Q: How does a binder grip a surface where greasy leucines lie among charged side chains and loops with exposed backbone? That is the problem posed by this target, a DUF4250 domain-containing protein from Verrucomicrobiota.

The target sequence is: MKLSNFQSMDPHLLVGLVNTALRNDFEDLEDLVATHDLDKESLEQKLSDAGYAYVASINQFRSAGTSSD

The starting nanobody is: EVQVVESGGGLVQPGGSLRLSCAASGFTSGAIVSIMAWYRQAPGNQHERVAIIMSNGNADYRDSVKGRFTISRDNAKNTGYLQMNSLKSEDTAVYYCATQLVYRSGGYRSEQYWGQGTQVTVSS

Folding the sequences together gives this model.
């Protein structure tokens, strides 16, 4: 499953793909979405609906435990 | 060939413990194990996610297992573990390990591999 097809991915698998990219090849989330021509808001919303939030200080999405209210 | 192999299932009494292992091997050069996860399926039900752990160590759990189950991984061995304590009859299911591999070439892509499943039965 390619990162460009993120809308069709299980968000719990998508988070692994995104975090791997951030850790290895991109300085921040903006760099990643710009390089792959992704909609940042759509990506963040999909992961947020599954309970993952971007943490800039570690350049990673982390689980917040449950989805926001 | 990528292989995912579970072990550690069995029959235990309520309140008992089991430790499941998931060993992933056979990767081509450049593959990264990003996610190791445990799913379970009881007869007549859809499968459900039990626990997930990312390579950065962040883990998440199904609410019904929080405080009882602990997921961990050894990145050097590409092996994941699920420690299951205080087992209940509702934990009876086939437990599947799912492993996500990420390939950095070609615009980042992932492939998911599943083990054969291991039976966990909690019965008095």
């Amino acid at each position: 499953m390619k990162l460009s097809n993120f809308q069709s991915m299980d968000p719990h698998l998508l988070v692994g793909l995104v975090n791997t990219a951030l850790r290895n090849d991109f300085e921040d989330l903006e760099d990643l979405v710009a390089t792959h021509d992704l909609d940042k808001e759509s990506l963040e919303q999909k992961l947020s609906d599954a309970g993952y939030a971007y943490v800039a200080s570690i350049n990673q999405f982390r689980s917040a435990g449950t989805s926001s209210d | 060939e990528v292989q995912v192999v579970e072990s550690g299932g069995g029959l235990v009494q309520p309140g008992g413990s089991l430790r499941l292992s998931c060993a992933a091997s056979g990767f081509t050069s450049g593959a990264i194990v990003s996610i190791m996860a445990w799913y379970r399926q009881a007869p007549g039900n859809q499968h459900e996610r039990v626990a997930i752990i990312m390579s950065n160590g962040n883990a998440d759990y199904r609410d019904s297992v929080k405080g009882r189950f602990t997921i961990s991984r050894d990145n050097a061995k590409n092996t994941g573990y699920l420690q299951m304590n205080s087992l209940k009859s509702e934990d009876t299911a086939v437990y599947y390990c799912a492993t996500q591999l990420v390939y950095r070439s070609g615009g980042y892509r992932s492939e998911q591999y599943w083990g054969q499943g291991t039976q966990v039965t909690v019965s008095s």

A: It has to cover the nonpolar patches while finding partners for any polar groups it buries. At the start, CDR3 lies against the target's N-terminus and helical residues from L13 to D25, CDR1 meets target G16 and T20, and CDR2 reaches target Q60, R62 and S63. Numbering is sequential along each chain, not by an antibody scheme. All structures and outcomes here are computed, not measured.

Q: Does I52V reduce the binder's affinity for the target?

A: No, predicted affinity stays about the same. In CDR2, I52 rests against target H12, whereas the shorter valine finds no lasting partner. Binder S34 gains hydrogen bonds to target G16 and T20, which may offset the loss. The starting design remains the running best.

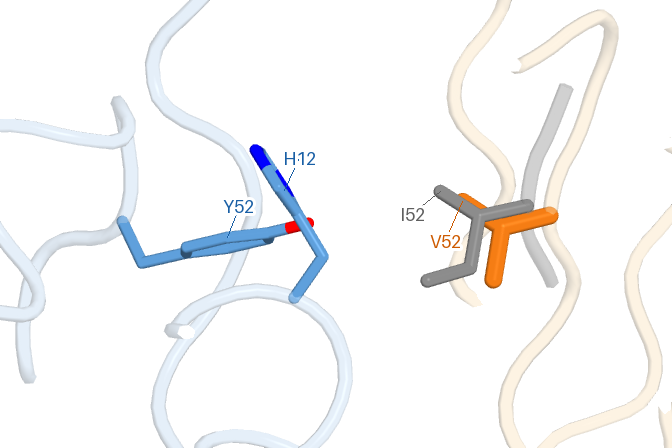
I52V beside target H12 and Y52, with the old side chain gray, the new one orange and target residues blue. Here and below, any dashes link polar atoms that lie close in one sampled model; only those that persist from model to model count as bonds in the text.

Q: Is binding gained or reduced with D60A?

A: Gained, in the prediction. This CDR2 aspartate hydrogen-bonds to target S63, while alanine instead nestles against target G65, T66 and S67. Binder Y61 adds a backbone hydrogen bond with target G65, and binder S34 bonds to target G16 and T20. A small, uncharged side chain probably lets the target loop lie closer. This mutant becomes the running best.

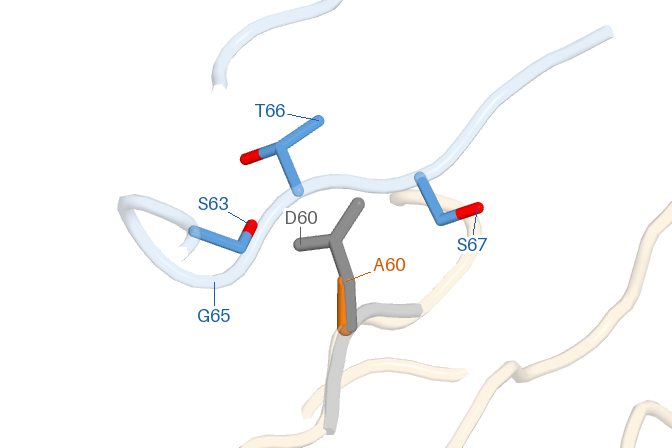
D60A with target S63, G65, T66 and S67.

Q: Does S110G leave the target bound more firmly than the running best does?

A: No, it is predicted to bind far less firmly. S110 in CDR3 pairs its backbone with that of target M1, and the mutant has no reliable placement on the target. Glycine could make the same bond, so added flexibility is the likelier problem.

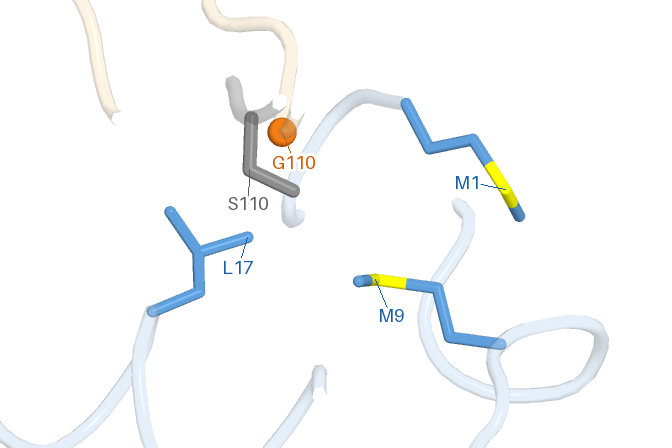
S110G laid onto the earlier design's pose, near target M1, M9 and L17.

Q: Assess whether Y108R damages binding to the target.

A: It does; predicted binding suffers badly. Y108 in CDR3 sits among target L3, L17, A21, D25 and F26, hydrogen-bonding to D25 and, through its backbone, to L3. With arginine, no dependable complex emerges. Its charge could suit the aspartate, but it presumably cannot replace a ring in such nonpolar surroundings.

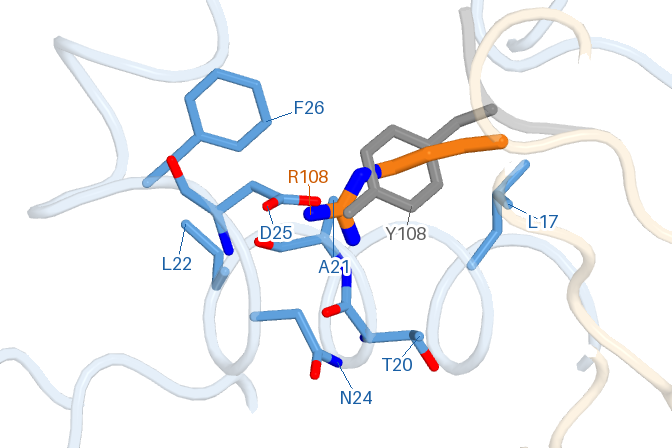
Y108R laid onto the earlier design's pose, near target L17, A21, D25 and F26.

Q: Does N56Q reduce affinity?

A: No, computed affinity is roughly unchanged. This CDR2 position trades a hydrogen bond to target Q60 for contact with target R23, and binder A60 loses touch with target S67. The longer amide seems to make an even exchange, and it is not kept.

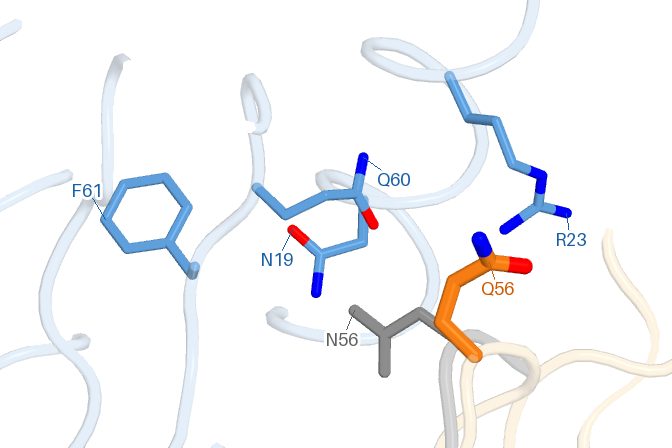
N56Q with target N19, R23, Q60 and F61.

Q: Is binding gained or reduced with Y108F?

A: Greatly reduced, by prediction, with no trustworthy bound arrangement. Phenylalanine keeps the ring but lacks the hydroxyl that bonds to target D25, which suggests that nonpolar packing alone is not enough here.

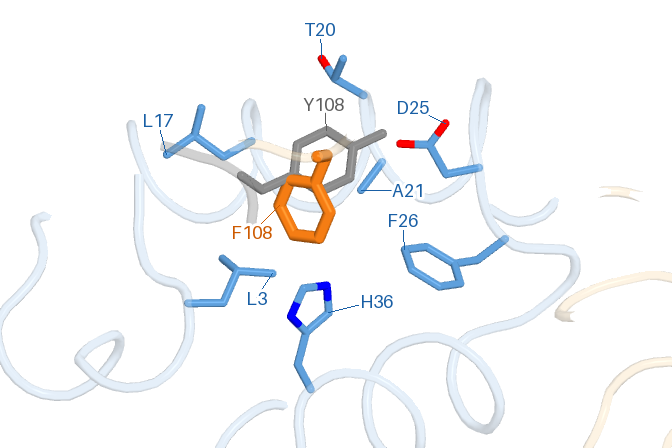
Y108F among target L3, L17, A21, D25 and F26.

Q: Is the target held more firmly with Y108I?

A: No, far less firmly in the model, and the binding geometry is uncertain. Isoleucine is hydrophobic, but it offers neither a flat ring nor a donor for target D25, and both probably matter.

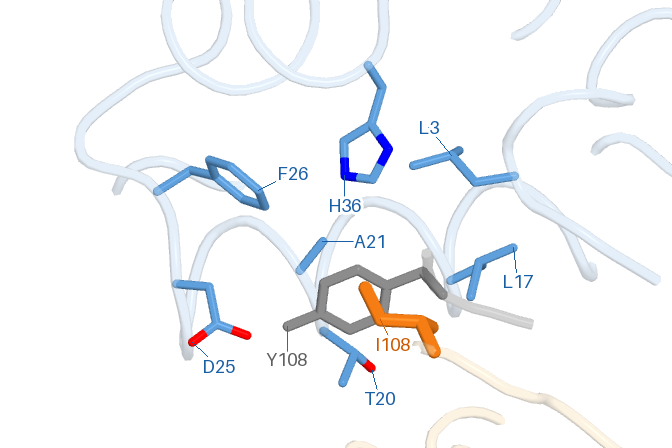
Y108I laid onto the earlier design's pose, near target L3, L17, D25 and F26.

Q: Assess whether R109G damages binding.

A: It does; modelled binding falls sharply. R109 in CDR3 lies against target K2 despite their like charges, and the mutant cannot be placed with confidence. The cause may be lost packing, a looser loop or both. The running best still carries only D60A.

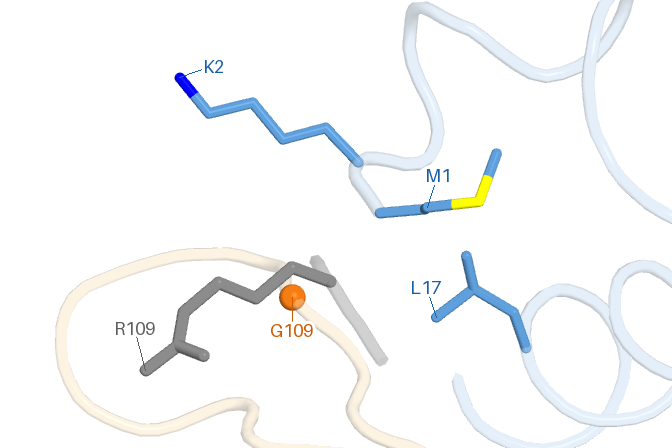
R109G laid onto the earlier design's pose, near target M1, K2 and L17.

Q: Does N56D reduce affinity?

A: No, it raises predicted affinity. The hydrogen bond to target Q60 gives way to a salt bridge with target R62, and binder Q100 gains contact with target G16. Since neutral glutamine makes little difference here, the negative charge is the likely benefit. N56D joins D60A in the running best.

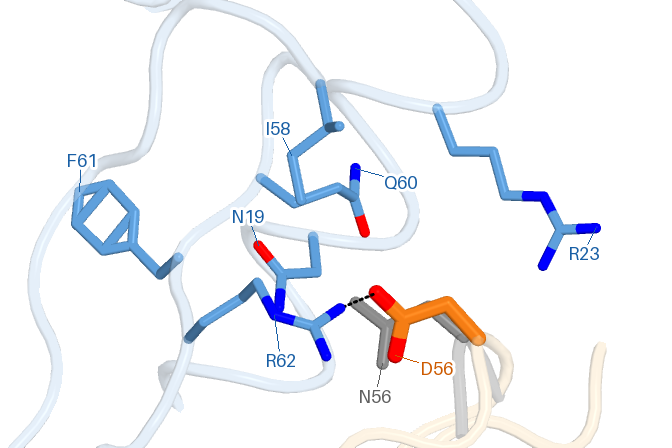
N56D with target R23, Q60 and R62.

Q: Is binding gained or reduced with N58D?

A: Reduced, according to the prediction. At this CDR2 position, aspartate keeps asparagine's contact with target R62 and its bond to the backbone of target S63, and adds another bond to S63. Binder I52 also meets target Y52. However, binder A60 loses target G65 and S67, and binder Y61 loses its backbone bond with G65. Those losses appear to outweigh the gains, so N58 stays.

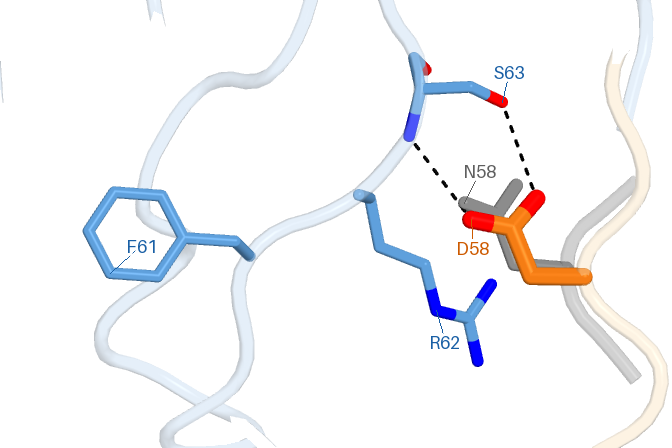
N58D with target F61, R62 and S63.

Q: Does V102L leave the target more firmly bound?

A: No, it is expected to bind far less firmly. V102 in CDR3 fits against target L17 and T20, while the leucine mutant yields no convincing complex. There may be no room for a longer, differently branched side chain against the helix.

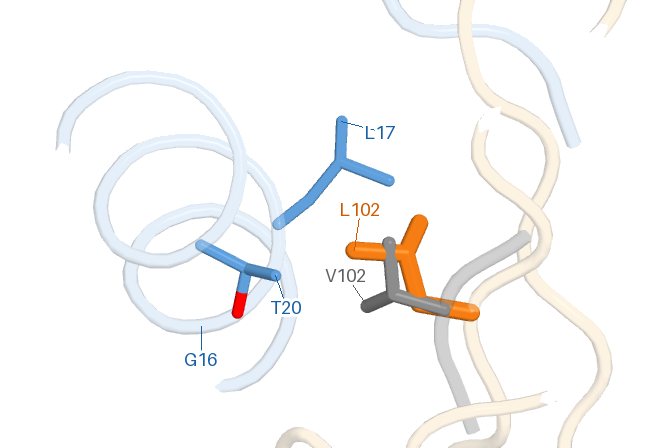
V102L with target G16, L17 and T20.

Q: Assess whether Y108R damages binding now that N56D is present.

A: It does; predicted binding again suffers severely, with no reliable placement. In this background tyrosine touches target T20 as well as its earlier partners, and the salt bridge in CDR2 apparently cannot make up for its removal.

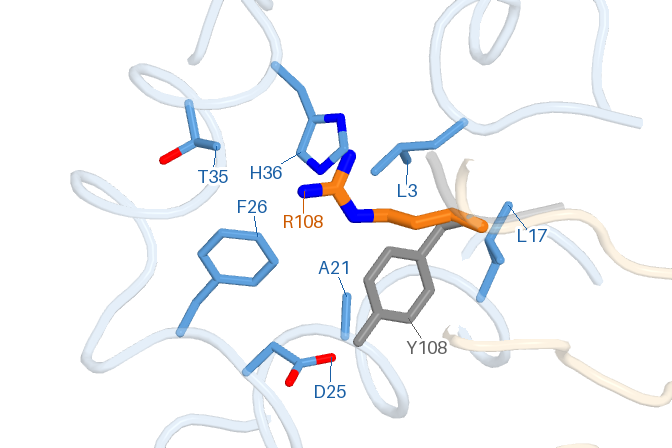
Y108R laid onto the earlier design's pose, near target L3, D25, F26 and H36.

Q: Does G107P reduce affinity?

A: Yes, computed affinity drops steeply. G107 in CDR3 only grazes target L3 and H36. Proline meets target K2, but binder S34 loses its bonds to target G16 and T20, and binder A60 loses target G65. Proline's constrained backbone may reshape the loop and shift the whole nanobody.

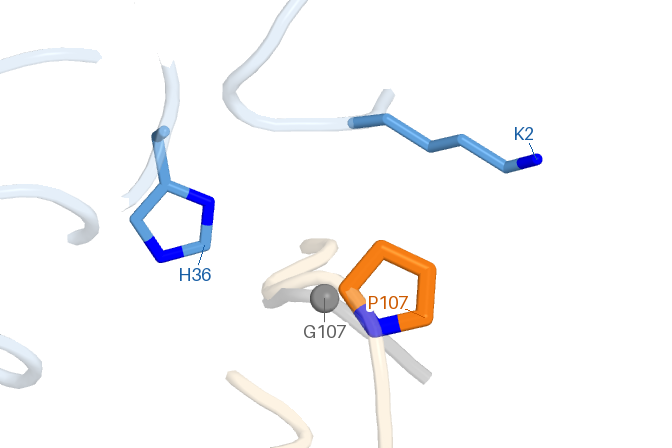
G107P with target K2 and H36.

Q: Is binding gained or reduced with Y108W?

A: Reduced in the model, though less drastically than with the other replacements. Tryptophan still hydrogen-bonds to target D25 and touches target T20, A21 and now N24, but gives up L3, L17 and F26. Binder S34 loses both hydrogen bonds, binder K66 leaves target T66, and binder R109 brings its charge close to target K2. A ring with a donor seems a partial substitute, but this one may be too bulky. Tyrosine stays.

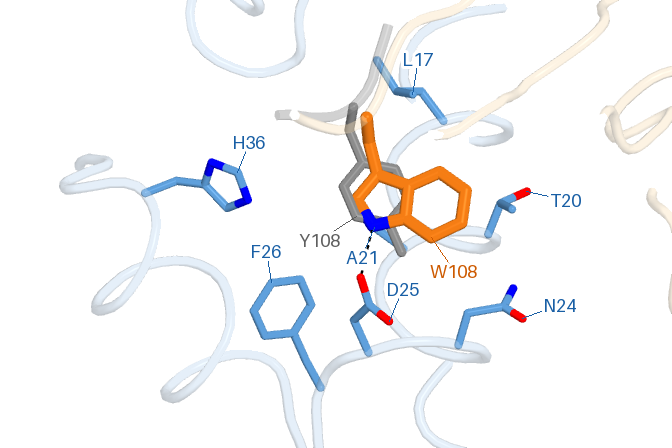
Y108W with target L17, T20, A21, N24 and D25.

Q: Is the target held more firmly with S55T?

A: Yes, more firmly, as predicted. S55 in CDR2 hydrogen-bonds to target R23, whereas threonine only brushes it, so the contacts do not explain the gain. The edit joins the running best.

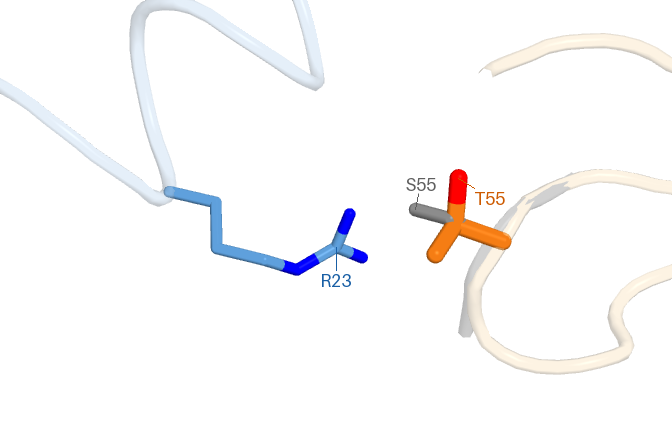
S55T beside target R23.

Q: Assess whether I35V damages binding.

A: It doesn't; predicted binding is about the same. I35 in CDR1 rests on target G16, and valine lightly touches target H12, V15 and G16. The extra methyl group seems to matter little, and the running best keeps isoleucine.

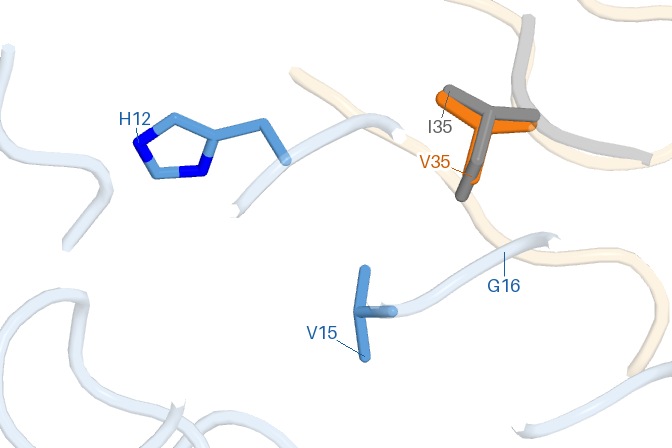
I35V with target H12, V15 and G16.

Q: Which design comes out best overall?

A: The one carrying S55T, N56D and D60A, which is predicted to bind far better than the start and has a confidently modelled interface.

Its sequence is: EVQVVESGGGLVQPGGSLRLSCAASGFTSGAIVSIMAWYRQAPGNQHERVAIIMTDGNAAYRDSVKGRFTISRDNAKNTGYLQMNSLKSEDTAVYYCATQLVYRSGGYRSEQYWGQGTQVTVSS

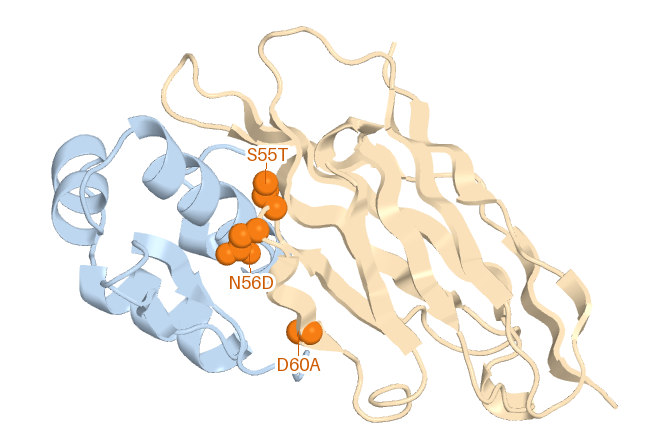
The whole final complex, with the target pale blue, the binder pale orange and side chains that differ from the start as orange spheres.

Q: What does this target want from a binder?

A: The predictions favor a CDR3 built around Y108, with its ring among target L3, L17, A21 and F26 and its hydroxyl on D25. They also favor compact V102 against the helix, glycine at 107, and R109 and S110 along the target's N-terminus. In CDR2 they prefer threonine at 55, aspartate at 56 facing target R62, neutral asparagine at 58, and small alanine at 60 against the target loop from G65 to S67. Binder positions 35 and 52 accept isoleucine or valine.

They argue against replacing Y108, even with another aromatic, and against leucine at 102, proline at 107 or glycine at 109 or 110. Negative charge needs exact placement: aspartate is favored at binder position 56 but disfavored at 58 and 60.